Editing a minibinder against a Victivallales nitroreductase

The target is a nitroreductase from Victivallales, or possibly one domain of it.

Target sequence: MELYEAIQKRRTVRDFSTKHVPDDVLNRILEAGVKAPSHDHARDWHFVVLRDPKRIAEVLKHVNSGAEVQTDIINHWETATECQKSMYYDALPKQVKMLSQSRCLILPLFRGGTDLMAPRDISSLNSFASIWCLIQNILLAATAEGLSCALRIPIMNEEAYVLKTIHAPEGYRMPCYLAAGYSAPDARIIQQQDIPFSARLHAETW

The starting design is a 73-residue minibinder: GEEDKRELKRLRKRLAVALRRVERKLAANPGNQLLQAQVAFLKTIIAGVDAAKTDGRVARMIRNSRLILKPFE

The target site spans helices and loops, mixing hydrophobic and aromatic residues such as Ile74, Trp77, Tyr89 and Leu92 with charged ones such as Glu68, Glu78 and Arg188. The binder meets it with helices 2 and 3.

All structures and binding outcomes here are computed predictions, and none has been measured. Each variant is compared with the parent sequence, the best design so far, which stays the same unless edits are said to be kept.

What happens on changing Phe41 to Met? This phenylalanine in binder helix 2 rests against target Trp77, Tyr88, Tyr89 and Leu92.

Result: The edit is predicted to be severely damaging, and the binder can no longer be placed reliably on the target. A flexible methionine probably cannot stand in for a flat, rigid ring.

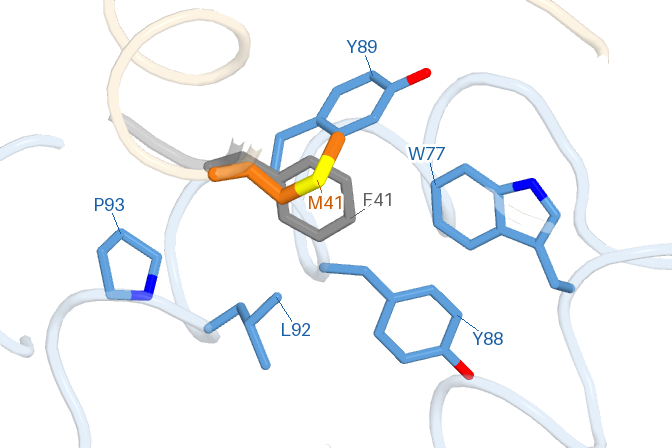
Binder Phe41 to Met, with the old side chain in gray, the new one in orange, and target Trp77, Tyr88, Tyr89, Leu92 and Pro93 in blue. These views use one predicted model apiece and draw its polar contacts as dashes; the text goes by what most predictions agree on, which may be fewer bonds.

What about Ala37 to Tyr, one turn earlier in helix 2, where the alanine touches target Tyr89?

Result: This is predicted to be strongly deleterious, leaving no trustworthy model of the complex. The space beside target Tyr89 may be too tight for a large side chain.

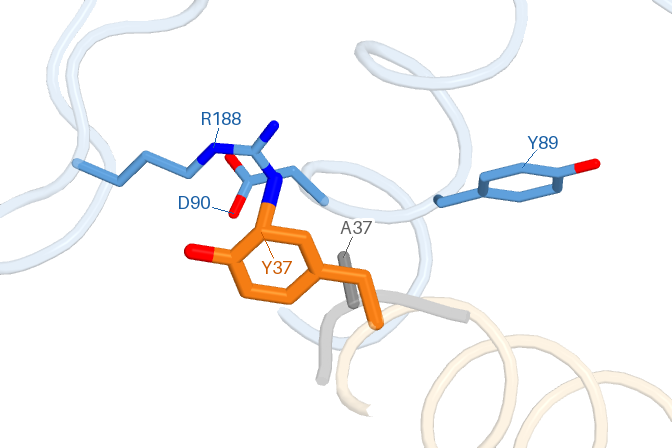
Binder Ala37 to Tyr, with target Tyr89, Asp90 and Arg188.

How do Ala37 to Ser and Ile45 to Val fare together? Both lie in helix 2, the alanine against target Tyr89 and the isoleucine against target Leu92.

Result: The pair is predicted to be beneficial, and both edits are kept. Ser37 stays against target Tyr89 and hydrogen bonds to target Arg188, which binder Gln33 now also touches. Val45 only grazes target Gln70 and Leu92. Serine plausibly helps by adding a polar contact with little bulk, but the effects of the two edits cannot be separated.

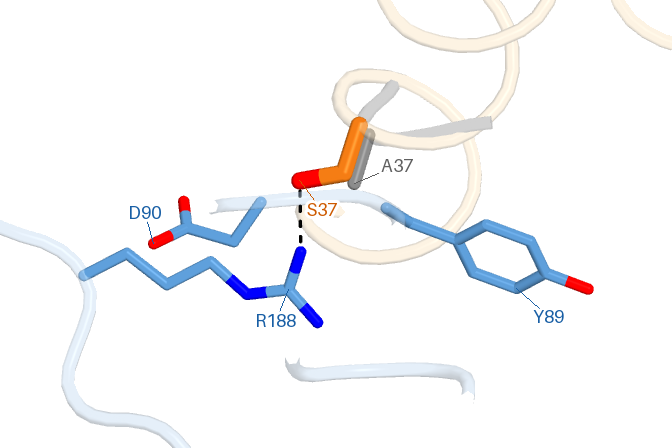
Binder Ala37 to Ser, with target Tyr89, Asp90 and Arg188.

What follows from Ala40 to Ile, where helix 2 meets target Pro93?

Result: The edit is predicted to diminish binding sharply. Isoleucine touches the same proline, so the contacts do not explain the loss, though its branched side chain may hinder a close approach.

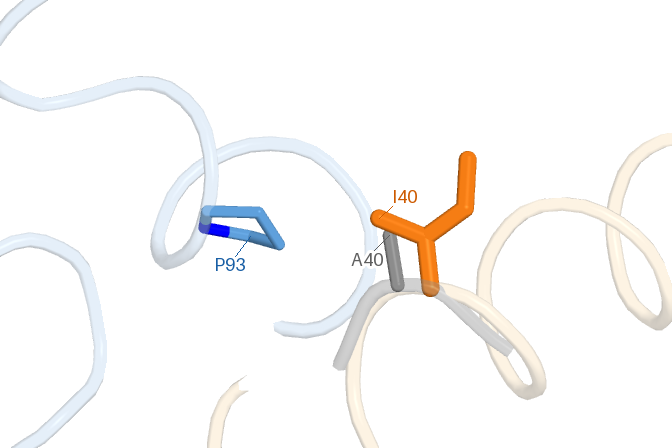
Binder Ala40 to Ile, with target Pro93.

What does Asn64 to Trp do in helix 3, where the asparagine lies against target Ile74?

Result: It is predicted to boost binding and joins the parent sequence. Trp64 covers target Val69, Ile74 and Trp77, a hydrophobic patch that likely suits a broad ring better than a small amide. Binder Arg60 gains contact with target Ile74, and binder Thr44 moves from target Leu92 to Gly66 and Ala67. Binder Leu67 loses its contact with target Ile74 and its backbone hydrogen bond to target Trp77.

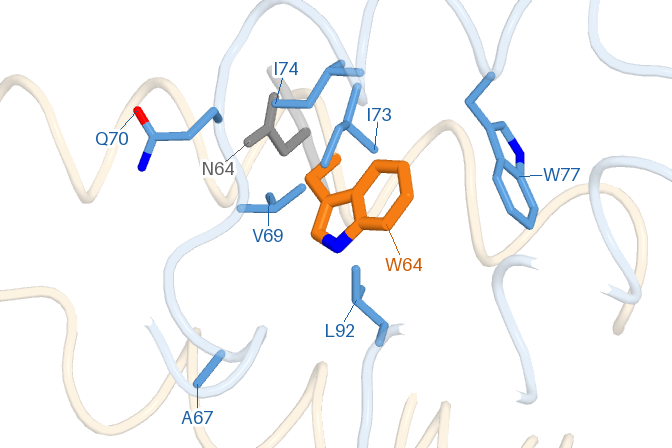
Binder Asn64 to Trp, with target residues including Val69, Ile73, Ile74 and Trp77.

How does Phe41 to Tyr compare, adding a hydroxyl to the ring that touches target Trp77, Tyr88, Tyr89 and Leu92?

Result: The variant is predicted to be highly damaging. The binder shifts, placing Tyr41 against target Tyr89, Leu92 and Pro93. Binder Ala40 leaves target Pro93, and binder Gln33 trades target Arg188 for Ile189, Ile190 and Gln191. The hydroxyl may be hard to accommodate in this largely nonpolar spot.

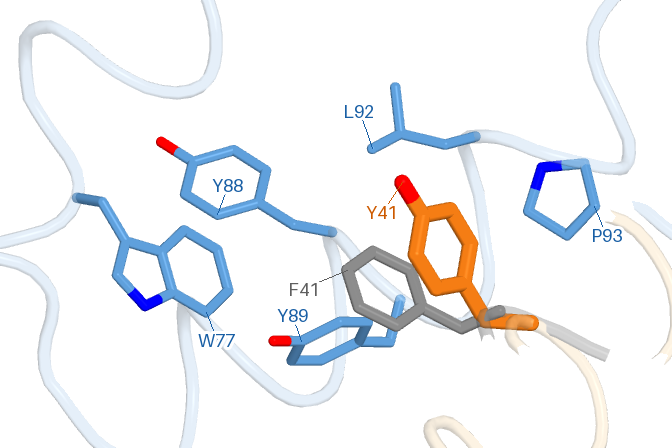
Binder Phe41 to Tyr, with target Trp77, Tyr88, Tyr89, Leu92 and Pro93.

What comes of Phe72 to Ile, at the end of helix 3, where the ring meets target Tyr89?

Result: This is predicted to diminish binding greatly. Ile72 makes no lasting contact with the target, and binder Thr44 and Ile68 lose contacts too. The shorter side chain probably cannot reach the tyrosine as the ring does.

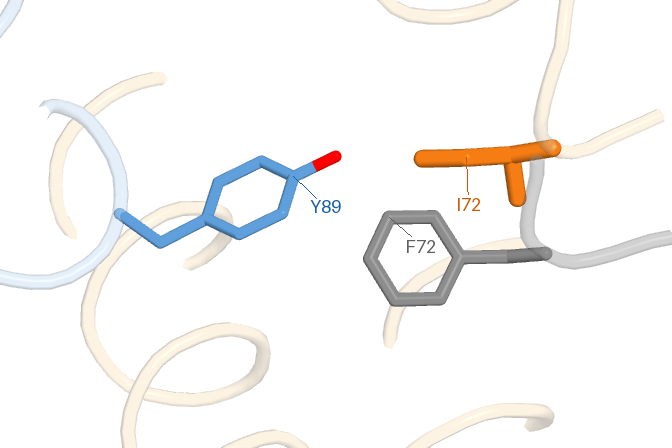
Binder Phe72 to Ile, with target Tyr89.

What if Gln33 to Asn is paired with Phe72 to Trp? The glutamine in helix 2 touches target Arg188, and the phenylalanine touches target Tyr89.

Result: Together they are predicted to be deleterious. Trp72 still meets the tyrosine, while Asn33 hardly reaches the arginine. Either the shorter amide or the larger ring could be responsible.

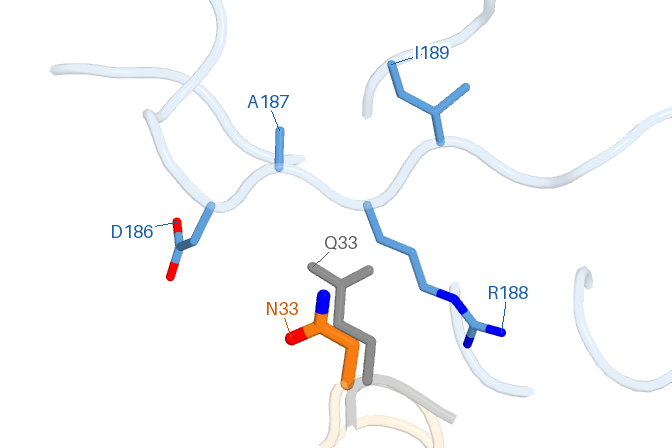
Binder Gln33 to Asn, with target Asp186, Ala187, Arg188 and Ile189.

What is the effect of Leu34 to Glu, replacing a helix 2 side chain that leans on target Tyr89?

Result: The edit is predicted to be advantageous and is carried forward. Glu34 hydrogen bonds to target Ser86 and forms a salt bridge with target Arg188, suggesting that this edge of the site suits a negative charge. Other contacts rearrange: binder Lys70 pairs with target Glu78 and binder Trp64 adds target Ile73, while binder Phe41 loses target Trp77 and Tyr88.

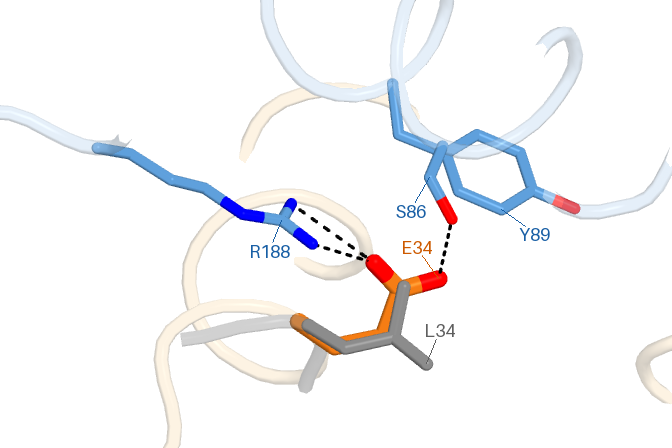
Binder Leu34 to Glu, with target Ser86, Tyr89 and Arg188.

And Gln33 to Val? The glutamine now lies against target Arg188 and hydrogen bonds to the backbone of target Asp186.

Result: This is predicted to be damaging. Valine still touches the arginine, but its side chain cannot make the hydrogen bond, which likely accounts for the cost.

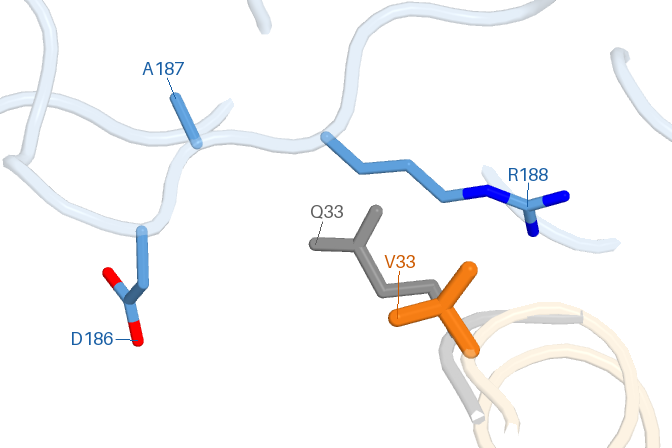
Binder Gln33 to Val, with target Asp186, Ala187 and Arg188.

How does a variant with Glu34 to Tyr and Trp64 to Asn fare? The glutamate engages target Ser86 and Arg188, and the tryptophan covers target Val69, Ile73, Ile74 and Trp77.

Result: The combination is predicted to be severely deleterious. Tyr34 hydrogen bonds to target Glu82 and touches target Ser86 and Tyr89. Asn64 touches target Gln70, Thr71 and Ile74, hydrogen bonding to that threonine and the backbone of target Ala67. These bonds apparently cannot make up for losing both the salt bridge and the broad hydrophobic cover.

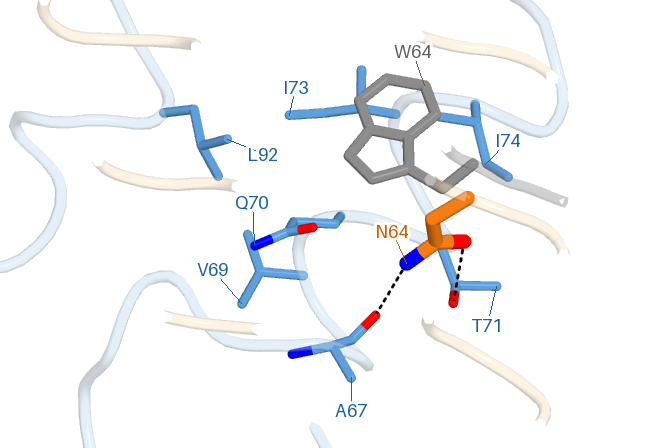
Binder Trp64 to Asn, with target residues including Ala67, Gln70, Thr71 and Ile74.

What about Arg57 to Lys with Pro71 to Ala, both in helix 3? The arginine forms a salt bridge with target Glu68, and the proline brushes target Tyr89.

Result: The pair is predicted to be neutral and is not kept. Lys57 preserves the salt bridge, and Ala71 only skims target Trp77 and Tyr89. Conserving the charge and altering a marginal contact probably changes little.

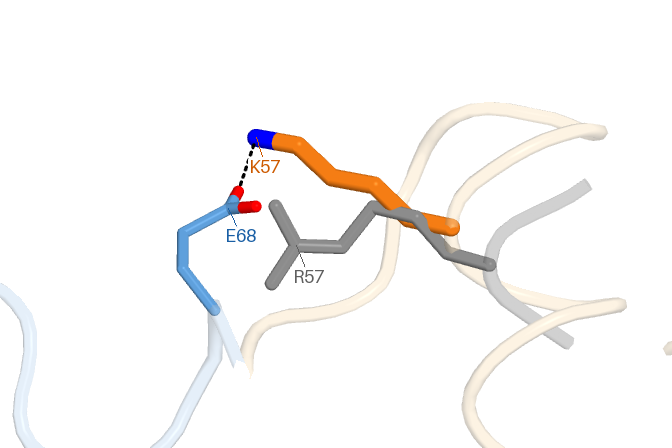
Binder Arg57 to Lys, with target Glu68.

What do Glu34 to Gln and Trp64 to Ala do together? The glutamate bonds to target Ser86 and Arg188, while the tryptophan spans target Val69, Ile73, Ile74 and Trp77.

Result: They are predicted to diminish binding. Gln34 hydrogen bonds to both of the glutamate's partners and touches target Tyr89, but forms no salt bridge. Ala64 reaches only target Val69 and Ile74. Lost charge, lost surface or both may be the cause.

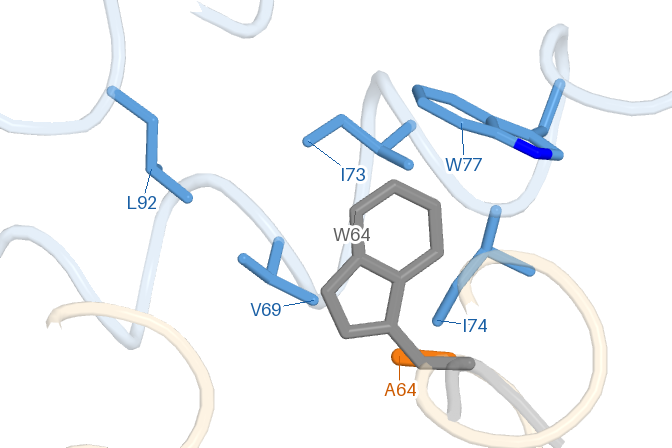
Binder Trp64 to Ala, with target Val69, Ile73, Ile74, Trp77 and Leu92.

What happens with Lys70 to Pro, where helix 3 makes a salt bridge to target Glu78?

Result: The edit is predicted to be very damaging. Pro70 has no stable target partner, and the binder changes position. Besides removing the charge, proline may distort the helix, since it lacks a backbone amide hydrogen.

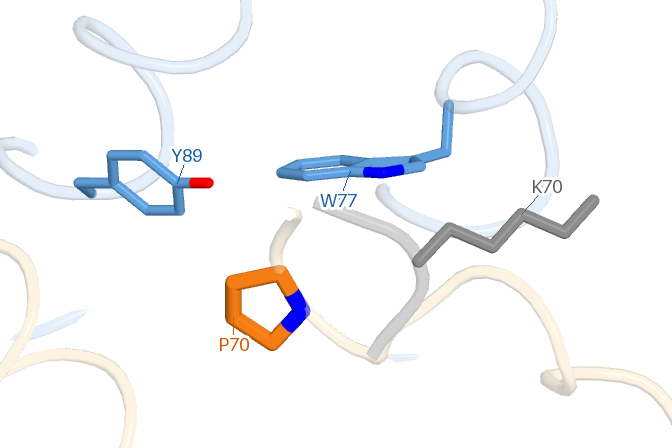
Binder Lys70 to Pro, with the old binder overlaid on the new pose and target Trp77 and Tyr89 drawn.

How does Leu67 to Ala turn out? This helix 3 leucine contacts target Ile74, Trp77 and Glu78.

Result: It is predicted to be tolerated, with no clear gain, so the parent sequence retains leucine. The alanine touches target Trp77 and makes a backbone hydrogen bond to it, while binder Thr44 regains target Leu92. These contacts may offset the smaller side chain.

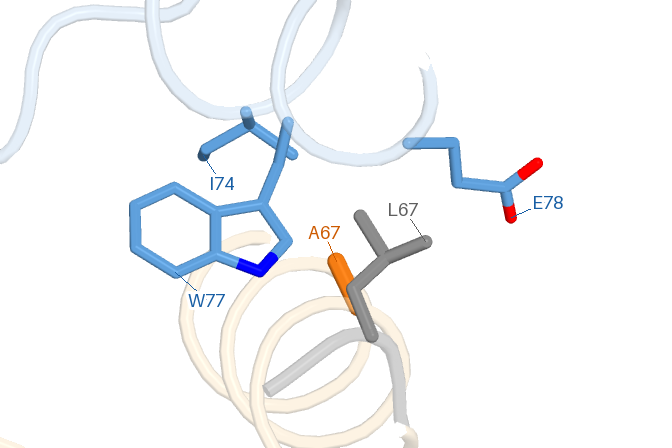
Binder Leu67 to Ala, with target Ile74, Trp77 and Glu78.

What follows from Ser37 to Arg, where the serine touches target Tyr89 and hydrogen bonds to target Arg188?

Result: This is predicted to diminish binding steeply. Arg37 contacts target Tyr89, Asp90 and Ile190 but brings a positive charge close to target Arg188, which loses its salt bridge with binder Glu34. Repulsion is a likely cause, and bulk may matter too, as with tyrosine here.

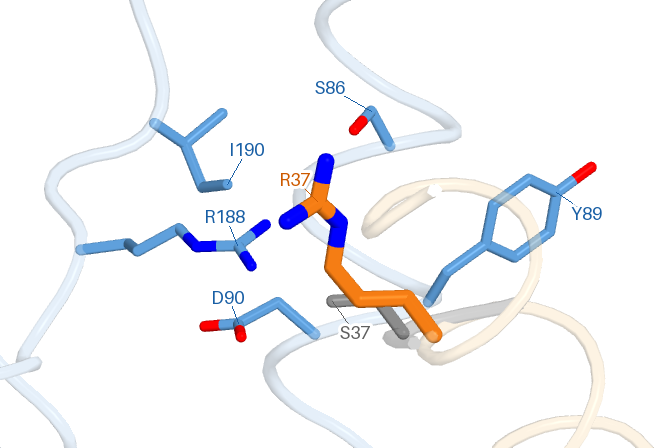
Binder Ser37 to Arg, with target Ser86, Tyr89, Asp90, Arg188 and Ile190.

What does Gln38 to Pro do, at another helix 2 contact with target Tyr89?

Result: It is predicted to be strongly deleterious. Pro38 holds no consistent contact, binder Gln33 loses target Asp186 and Arg188, and binder Glu34 loses target Ser86. Proline probably bends the helix and displaces these neighbours.

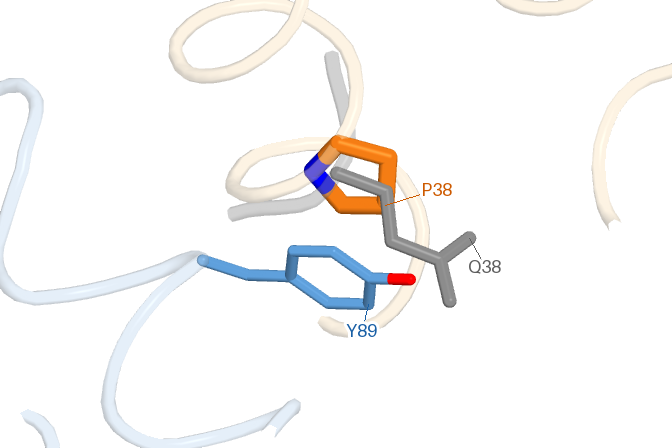
Binder Gln38 to Pro, with target Tyr89.

What comes of Phe41 to Leu, now that the ring sits against target Tyr89 and Leu92?

Result: The edit is predicted to be highly damaging. Leucine touches both residues, yet binder Glu34 loses its hydrogen bond to target Ser86, and binder Phe72 leaves target Tyr89. The shape of Phe41 may help seat both helices.

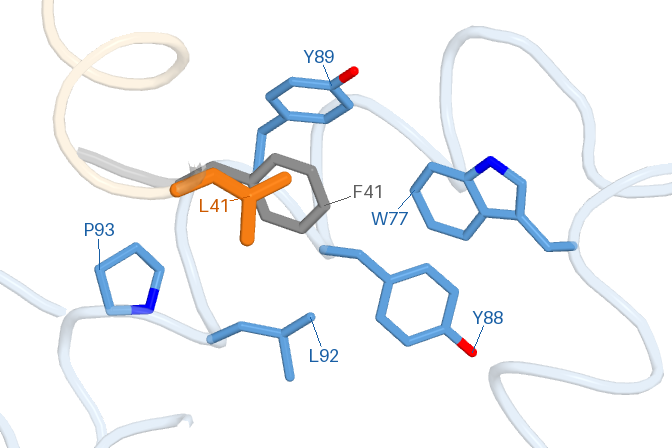
Binder Phe41 to Leu, with target Trp77, Tyr88, Tyr89, Leu92 and Pro93.

The best design overall carries Leu34 to Glu, Ala37 to Ser, Ile45 to Val and Asn64 to Trp. It is predicted to bind far better than the starting design, and its interface is modelled with confidence.

Final sequence: GEEDKRELKRLRKRLAVALRRVERKLAANPGNQELQSQVAFLKTVIAGVDAAKTDGRVARMIRWSRLILKPFE

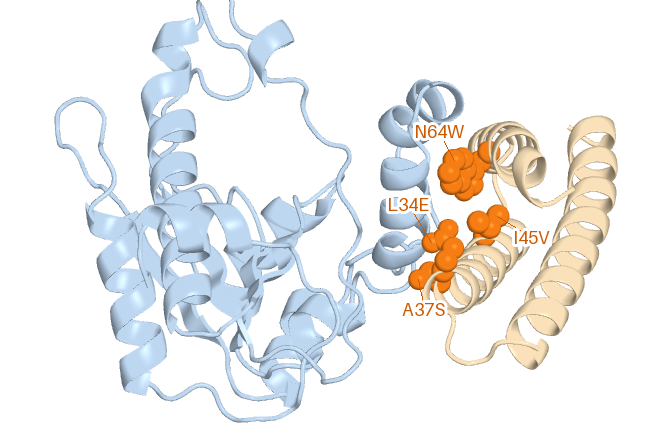
The whole final complex, with the target in pale blue, the binder in pale orange and the side chains that differ from the start as orange spheres.

What does this target want from a binder? The predictions favor aromatic contacts bordered by well-matched polar ones. They prefer phenylalanine at binder position 41 against target Tyr89 and Leu92, phenylalanine at 72 against the same tyrosine, and tryptophan at 64 across target Val69, Ile73, Ile74 and Trp77. Around target Arg188, they favor a binder offering a hydrogen-bonding glutamine at 33, a negative glutamate at 34 and a small residue such as serine at 37. Positive side chains at binder positions 57 and 70 complement target Glu68 and Glu78, while binder positions 67 and 71 appear to accept alanine.

The predictions argue against bulk at binder positions 37 and 40, positive charge beside target Arg188, proline at binder helix positions 38 and 70, and even conservative replacements for binder Phe41.